The starting design was a 93-residue helical minibinder modelled against YyaT, an uncharacterized protein from Bacillus subtilis.

Target sequence: MNIKRITTEADLHEALKIRRGVFIEEQHVSEADEFDEFDTLQEQCQHILVYHENQPVGTGRARIVGHTAKLERICILKPYRKYGLGKIIVSGLEEIMKEKGLTSYKLHGQTQAAGFYQKLGYQISSQEFMEDGIPHVLMTKEISRNIT

Starting binder sequence: SREERERVRRKARERLRRLRKFSRRAKRALEELENRELKRKLLEDFREFERRAEEFERLGKLVANDKEYDKLWYFYIRILASVRRILRAIAEN

The predicted pose of the binder on its target:
């Protein structure tokens, strides 16, 4: 399994291209709504790439909001959605934020994907709402720390 | 090709118009900002944004193909992020 924490402009560029393909081209989100000030390499914003056969095919972002890790922009190019890579993305972001000491996690999951996040330990914590023209729910998770 | 060159330059011009829109918003917001210390710091960031937007304009007149445009597009996204960061900092004050 090949996953990479993004620390270079070149890798961030690849992640943004994947998001363009999925959110803008496939899902028709406007460019102005998709990209924002958190598309940065600053410490509070963490990005990963996931690879299939040495090709970057998926990405995700996490940022710190108060004391909670917010997972965002999780996507995989359409031909590669059958390889279990979404789980790898979510777990990778969680591990990065766990290393930073965060135990509370949240995301705005598309309603049709809520089952996927529930299998990963997230719970629905809101009524459905529209975001970028797509139905979403707030999903939350608490991850216990083991102190040794 | 001529068609490719015309297409990518059109895309660049469209994005330049958006940068100019954000520039006007940020300049107005900075003029109205009463917090002098924050204003001084954000004006430095705003001048850097302006320099980058001018470079984007220059490169947009020269871009000739999709490969060159891809790099210019990334530059645009990062410039836009910087001005949105300025606007956010003002809104939080």
């Amino acid at each position: 399994m090949n996953i990479k924490r993004i620390t270079t402009e070149a890798d961030l560029h690849e992640a943004l291209k994947i998001r363009r393909g999925v959110f803008i081209e496939e899902q028709h989100v406007s460019e102005a709504d998709e990209f924002d000030e958190f598309d940065t390499l600053q410490e509070q914003c963490q990005h990963i790439l996931v690879y299939h056969e040495n090709q970057p095919v998926g990405t995700g972002r996490a940022r710190i909001v108060g004391h909670t890790a917010k997972l965002e922009r999780i996507c995989i190019l359409k031909p590669y959605r059958k390889y279990g890579l979404g789980k790898i993305i979510v777990s990778g972001l969680e591990e990065i934020m766990k290393e930073k000491g965060l135990t509370s996690y949240k995301l705005h999951g598309q309603t049709q994907a809520a089952g996927f996040y529930q299998k990963l330990g997230y719970q629905i914590s809101s009524q459905e709402f529209m975001e970028d023209g797509i139905p979403h729910v707030l999903m939350t998770k608490e991850i216990s720390r083991n102190i040794t | 090709s001529r068609e490719e060159r015309e297409r990518v330059r059109r895309k660049a011009r469209e994005r330049l118009r958006r940068l100019r829109k954000f520039s006007r918003r940020a300049k107005r917001a900075l003029e109205e900002l009463e917090n002098r210390e924050l204003k001084r710091k954000l004006l430095e960031d705003f001048r850097e944004f302006e320099r980058r937007a001018e470079e984007f304009e220059r490169l947009g007149k020269l871009v000739a193909n999709d490969k060159e445009y891809d790099k210019l597009w990334y530059f645009y996204i990062r410039i836009l992020a910087s001005v949105r960061r300025i606007l956010r900092a003002i809104a939080e004050n």

All structures and effects on binding described here came from a prediction model, and none was measured in a laboratory.

The binder laid its third helix across the target. At one end, binder D70 formed salt bridges with target K17 and R20, while binder W73, Y74 and I77 covered a patch around target L12, H13, L16 and F35. Farther along, binder R78, A81, R84 and R88 followed an acidic target loop running from F35 to T40. From the first helix, binder R15 reached across to target E31.

Each mutant was compared with the parent sequence, meaning the best design up to that point. All swaps were in the binder.

## Mutant 1: R78M and R85G

Both swaps removed arginines from the third helix. R78 had formed a salt bridge with target E9, rested against L12 and hydrogen-bonded to the backbone of D39, whereas R85 had only grazed target E37, T40 and Q42. The pair was predicted to weaken binding and was dropped.

M78 kept only the contact with target L12, and binder I77 drew away from target L16 and E31. These losses may have added up, but the cost could not be assigned to either swap.

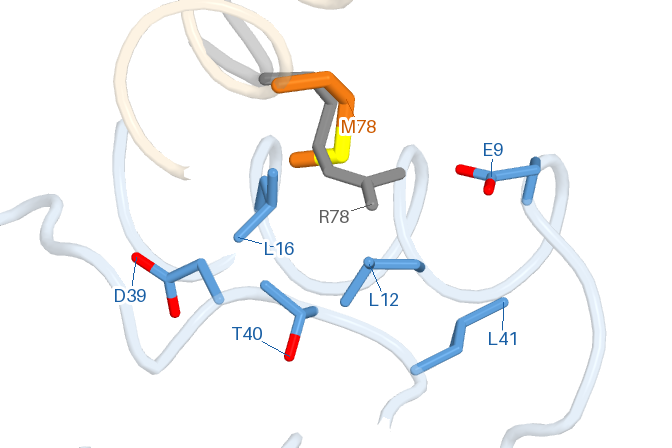
R78M is shown near target E9, L12 and D39, with the old side chain in gray, the new one in orange and target residues in blue. Dashes in these pictures mark polar contacts in a single prediction; a bond that most other predictions lack is treated as absent in the text.

## Mutant 2: R15N

Asparagine replaced the first-helix arginine that had made a salt bridge with target E31. By the model, this mutant was far less likely to bind, and the starting design remained the parent sequence.

N15 scarcely reached target E31. Binder D70 also lost its salt bridge with target R20, and binder Y74 lost part of its contact with target E9. Asparagine was probably too short to span the gap to the glutamate, which may have unsettled the rest of the interface.

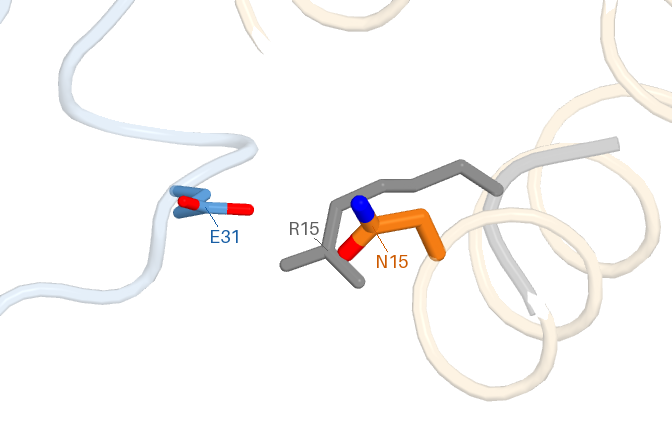
R15N is shown beside target E31.

## Mutant 3: R15Q and R78Q

Glutamine replaced both R15, the partner of target E31, and R78, which had touched target E9, L12 and D39. Together the swaps were expected to enhance affinity slightly, and both entered the parent sequence.

Q15 hydrogen-bonded to target E31, Q78 kept the bond to the backbone of target D39, and binder W73 gained contact with target H13. Glutamine is one carbon longer than asparagine and can donate a hydrogen bond without carrying a charge. Neither original salt bridge appeared essential, although the source of the small gain was not isolated.

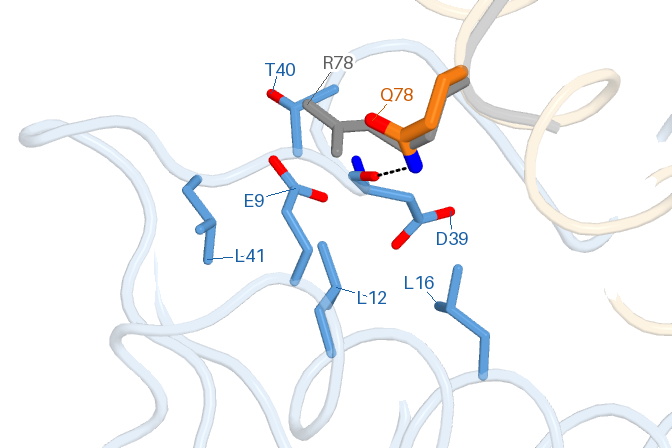
R78Q is shown with target E9, L12, L16 and D39.

## Mutant 4: R84K and R85G

These swaps faced the acidic loop. In the parent sequence, R84 hydrogen-bonded to the backbone of target A32 and F35 and leaned on D36, while R85 lay against target E37. The combination was predicted to boost binding, so both swaps were carried forward.

K84 made the same contacts as the arginine, G85 only brushed target E37, and binder D70 lost its salt bridge with target R20. Lysine's amino group is well suited to backbone carbonyls, but the contacts did not explain the gain or show which swap supplied it.

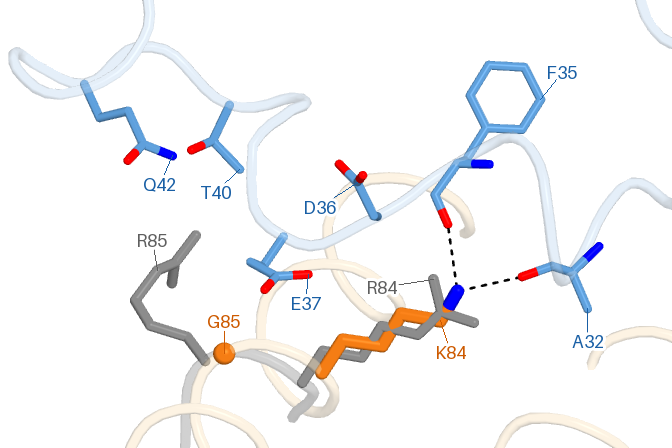
R84K and R85G are shown with target A32, F35, D36 and E37.

## Mutant 5: K11E

This swap reversed the charge of a first-helix residue that had no lasting contact with the target. It was predicted to be harmless but brought no benefit, and K11 stayed.

E11 did not engage the target either. A few contacts lapsed elsewhere, including the bond from binder Q15 to target E31, suggesting that this bond was not indispensable in itself.

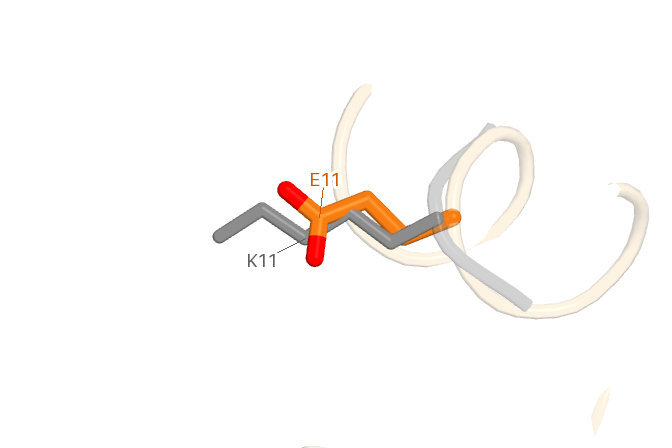
K11E is shown with no target residue close enough to draw.

## Mutant 6: R5A and E50Q

R5 in the first helix and E50 in the second, neither steadily touching the target, were exchanged for neutral residues. Predicted binding stayed about level, and neither swap was kept.

The new side chains formed no contacts, and the interface was undisturbed. These charges presumably sat too far from it to matter.

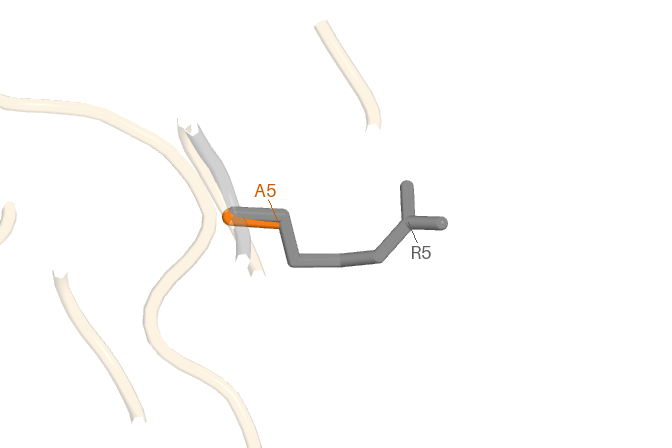
R5A is shown without any target residue in drawing range.

## Mutant 7: R18V

Valine replaced R18 of the first helix, which in the current parent sequence formed a salt bridge with target E31. The swap was predicted to be slightly helpful and was retained.

V18 made only glancing contact with target A32, and nothing else changed, so the contacts offered no clear reason. With binder Q15 and W73 already bonded to target E31, a flexible arginine there may have been redundant.

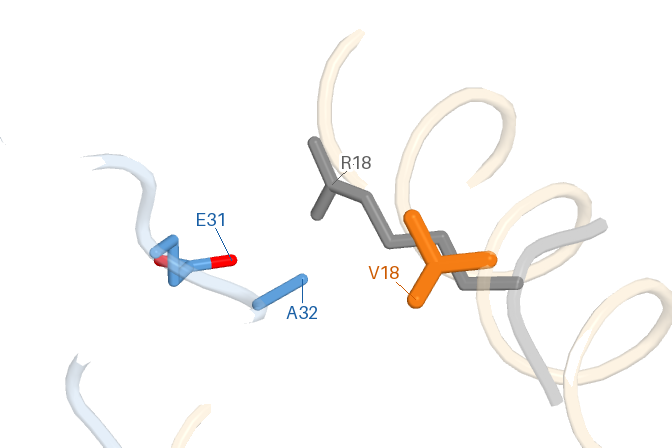
R18V is shown next to target E31 and A32.

## Mutant 8: Q15H and V18A

Both swaps lay in the first helix, where Q15 had hydrogen-bonded to target E31 and V18 had skimmed target A32. The mutant was about as likely to bind as the parent sequence, by the model, and was set aside.

H15 preserved the bond to target E31, while A18 had no steady partner. Binder Y76 slipped off target E31, and binder I77 off target L16. Histidine seemed an adequate hydrogen-bond donor here, and valine's light touch seemed to count for little.

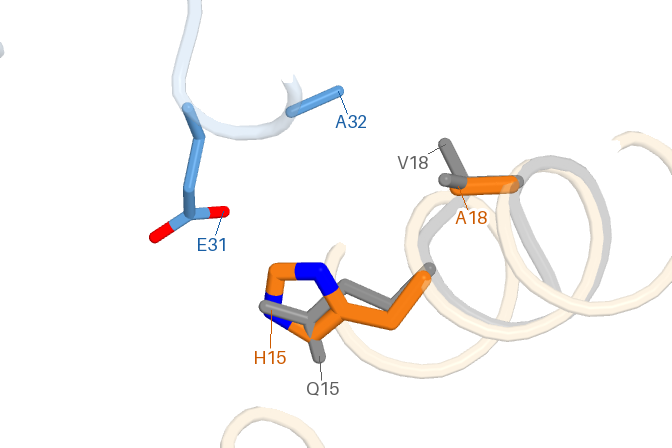
Q15H and V18A are shown with target E31 and A32.

## Mutant 9: I77L and Q78H

In the middle of the third helix, I77 had nestled against target L16 and F35, and Q78 had bonded to the backbone of target D39. Changing them to leucine and histidine left expected affinity much the same, and the parent sequence stood.

L77 covered the same hydrophobic residues, while H78 hydrogen-bonded to target E9 and touched T40. Among the changes elsewhere, binder R88 lost its packing against target E37 and F38. Gains and losses may have roughly cancelled.

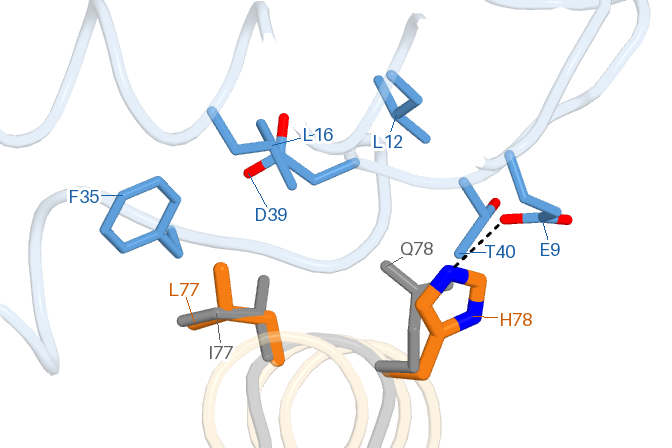
I77L and Q78H are shown with target E9, L16, F35, D39 and T40.

## Mutant 10: Q15H

Here histidine alone replaced the glutamine bonded to target E31, with V18 left in place. The predicted effect on binding was negligible, so Q15 remained.

H15 again bonded to target E31, and the same packing by binder Y76 and I77 lapsed as in mutant 8. Arginine, glutamine and histidine had all reached the glutamate where asparagine had fallen short, implying that reach mattered more than charge.

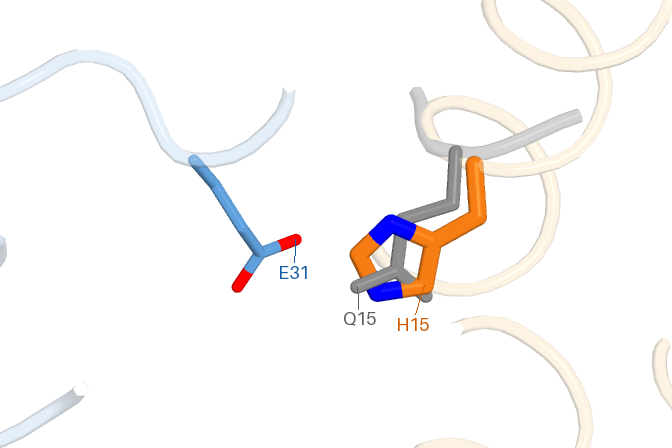
Q15H is shown facing target E31.

## Mutant 11: E50Q

The second-helix glutamate, which had no stable target contact, was neutralized on its own. This was expected neither to enhance nor to reduce affinity, and it was not adopted.

Q50 left every contact as it was, in keeping with a position outside the binding face.

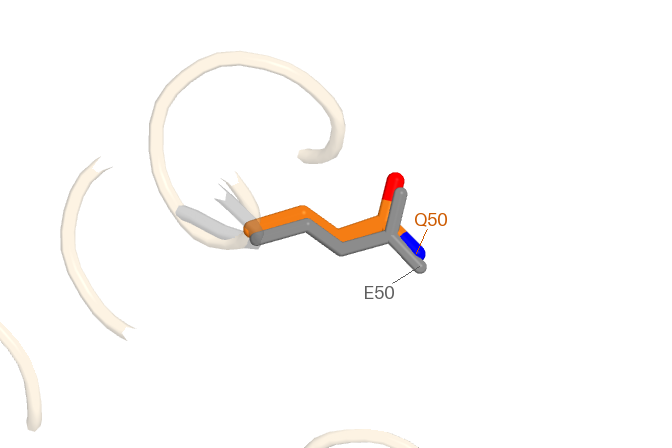
E50Q is shown with no target residue near enough to appear.

## Mutant 12: K71H and K84I

Two third-helix lysines were replaced. K71 had lightly touched target H13, whereas K84 had bonded to the backbone of target A32 and F35 and rested on D36. The pair was predicted to diminish binding sharply, and both lysines stayed.

H71 remained a marginal contact. I84 still lay against target D36, but its hydrocarbon side chain could not bond to the backbone, and binder Q15 and Y76 both lost hold of target E31. The missing bonds at position 84 were the likelier cause, though K71H was never tested separately.

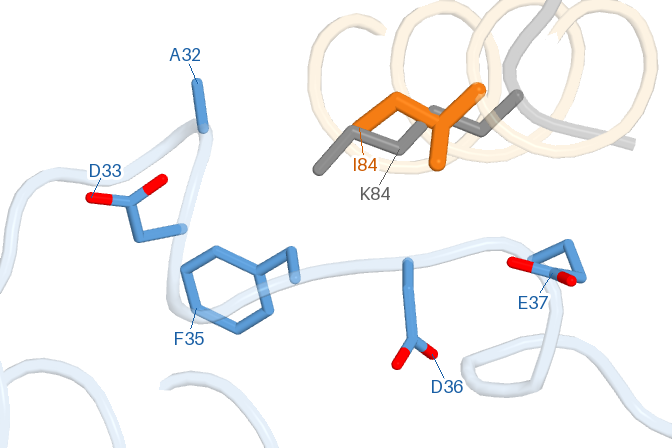
K84I is shown among target A32, D33, F35, D36 and E37.

## Mutant 13: Y74N and K84N

Asparagine replaced Y74, which had hydrogen-bonded to target E9 and spread over E9, L12, H13 and L16. It also replaced K84, the link to the backbone of target A32 and F35. These swaps were predicted to be very harmful and were discarded.

The model could not place this binder reliably, so no new contacts could be read. Losing a broad aromatic surface and a long hydrogen-bond donor plausibly loosened both parts of the interface, in unknown proportion.

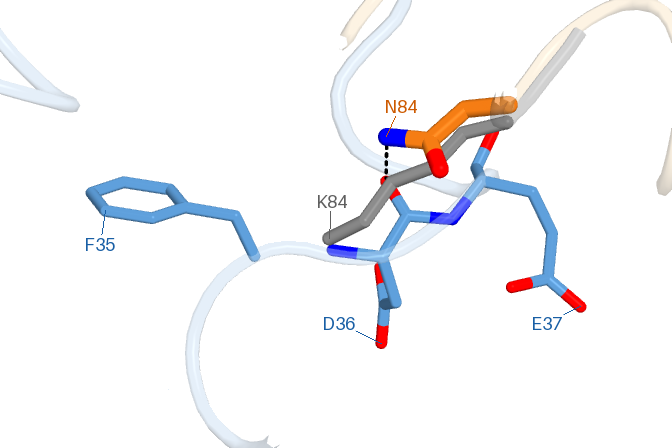
K84N is shown near target F35, D36 and E37, with the old binder laid onto the new pose.

## Mutant 14: I77M

Methionine took the place of the isoleucine that sat against target L16 and F35. Modelled binding hardly moved, and I77 was kept.

M77 held both contacts and extended to target E31, which binder Y76 ceased to touch. Taken with the leucine variant, this suggested that the site accepted hydrophobic side chains of similar size but different shape.

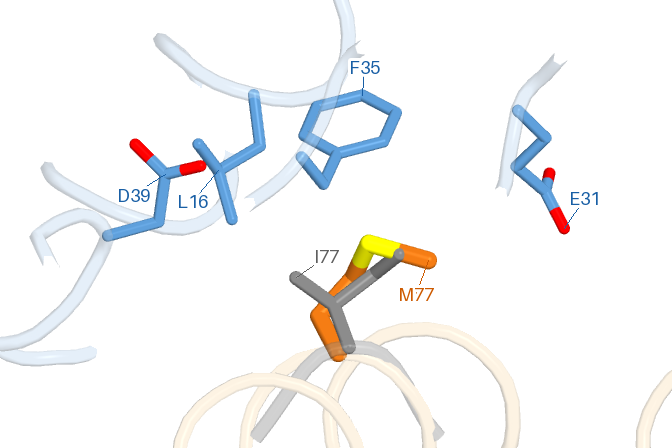
I77M is shown with target L16, E31, F35 and D39.

## Mutant 15: R17A and N35Y

Binder R17 lay in the first helix and binder N35 in a loop, and neither had a persistent target contact. The swaps were predicted to be harmless, with no gain to carry forward.

Neither new residue found a partner on the target. Binder Y76 and I77 lost their respective contacts with target E31 and L16, which again appeared to cost little.

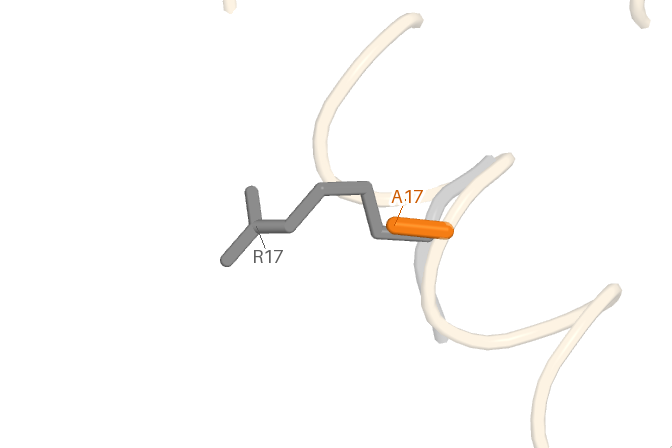
R17A is shown with no target residue close enough to include.

## Mutant 16: W73D

Aspartate replaced the third-helix tryptophan that had lain across target H13, L16, K17, R20 and F35 and hydrogen-bonded to E31. The swap was expected to reduce affinity and was rejected.

D73 formed a salt bridge with target R20 and a hydrogen bond with target H13, while binder D70 lost its own bonds to that histidine. The charge suited the basic neighbours, but apparently could not compensate for the large ring that had covered target L16 and F35.

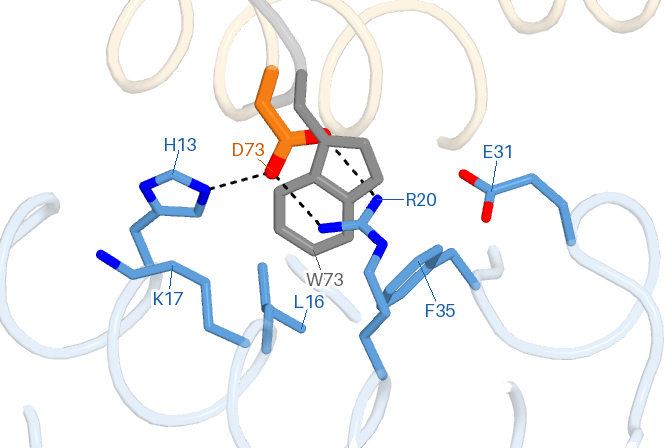
W73D is shown among target H13, L16, K17, R20, E31 and F35.

## Mutant 17: Q78M

Methionine replaced the glutamine that had bonded to the backbone of target D39. By the model, the mutant was no more or less likely to bind, and the parent sequence was unchanged.

M78 only grazed target E9, L12, L16 and D39, and binder I77 and A81 lost some packing. The backbone bond therefore seemed dispensable, which cautioned against blaming methionine alone for the result of mutant 1.

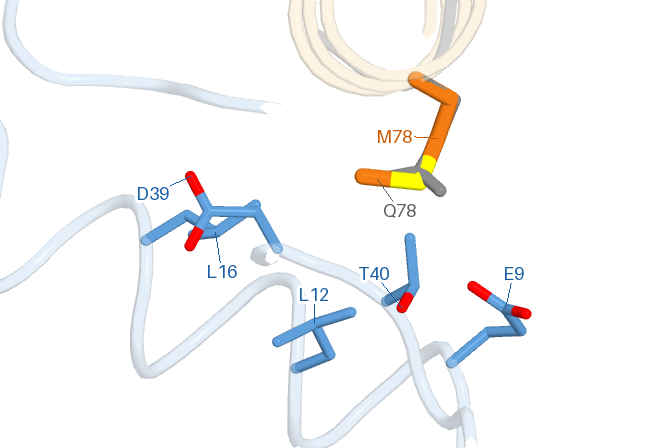
Q78M is shown with target E9, L12, L16, D39 and T40.

## The best design and what the predictions favored

Mutant 7 was the best design overall, carrying R15Q, R18V, R78Q, R84K and R85G. Its interface was modelled with confidence, and its swaps together were predicted to strengthen binding greatly over the start.

Final binder sequence: SREERERVRRKAREQLRVLRKFSRRAKRALEELENRELKRKLLEDFREFERRAEEFERLGKLVANDKEYDKLWYFYIQILASVKGILRAIAEN

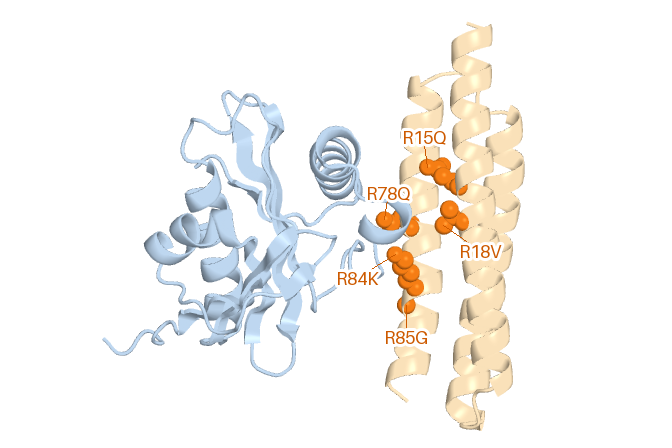
The final complex is shown with the target in pale blue, the binder in pale orange and the side chains that differ from the start as orange spheres.

The predictions favored an interface carried by the binder's third helix, with large aromatics at 73 and 74 covering the patch around target L12, H13, L16 and F35 and hydrogen-bonding to the glutamates at its rim. Beside them, position 77 accepted isoleucine, leucine or methionine. Position 84 appeared to need a long, positively charged donor for the backbone of target A32 and F35, with lysine faring best in combination with G85. Binder D70 met target H13 and K17, binder Y76 met target E31, and binder A81 and R88 lined the acidic loop, but none of these was varied.

On the first helix, the model preferred a polar residue at 15 long enough to reach target E31, such as glutamine or histidine, and slightly favored a small neutral residue over arginine at 18. Position 78 was tolerant, and swaps away from the interface gained nothing. The changes to avoid were asparagine at 15, aspartate at 73 and, on the evidence of paired swaps, a small residue at 74 or a short or nonpolar one at 84. Although much of the site was acidic, every retained swap replaced an arginine, so the predictions appeared to favor aromatic coverage and well-placed hydrogen bonds over sheer positive charge.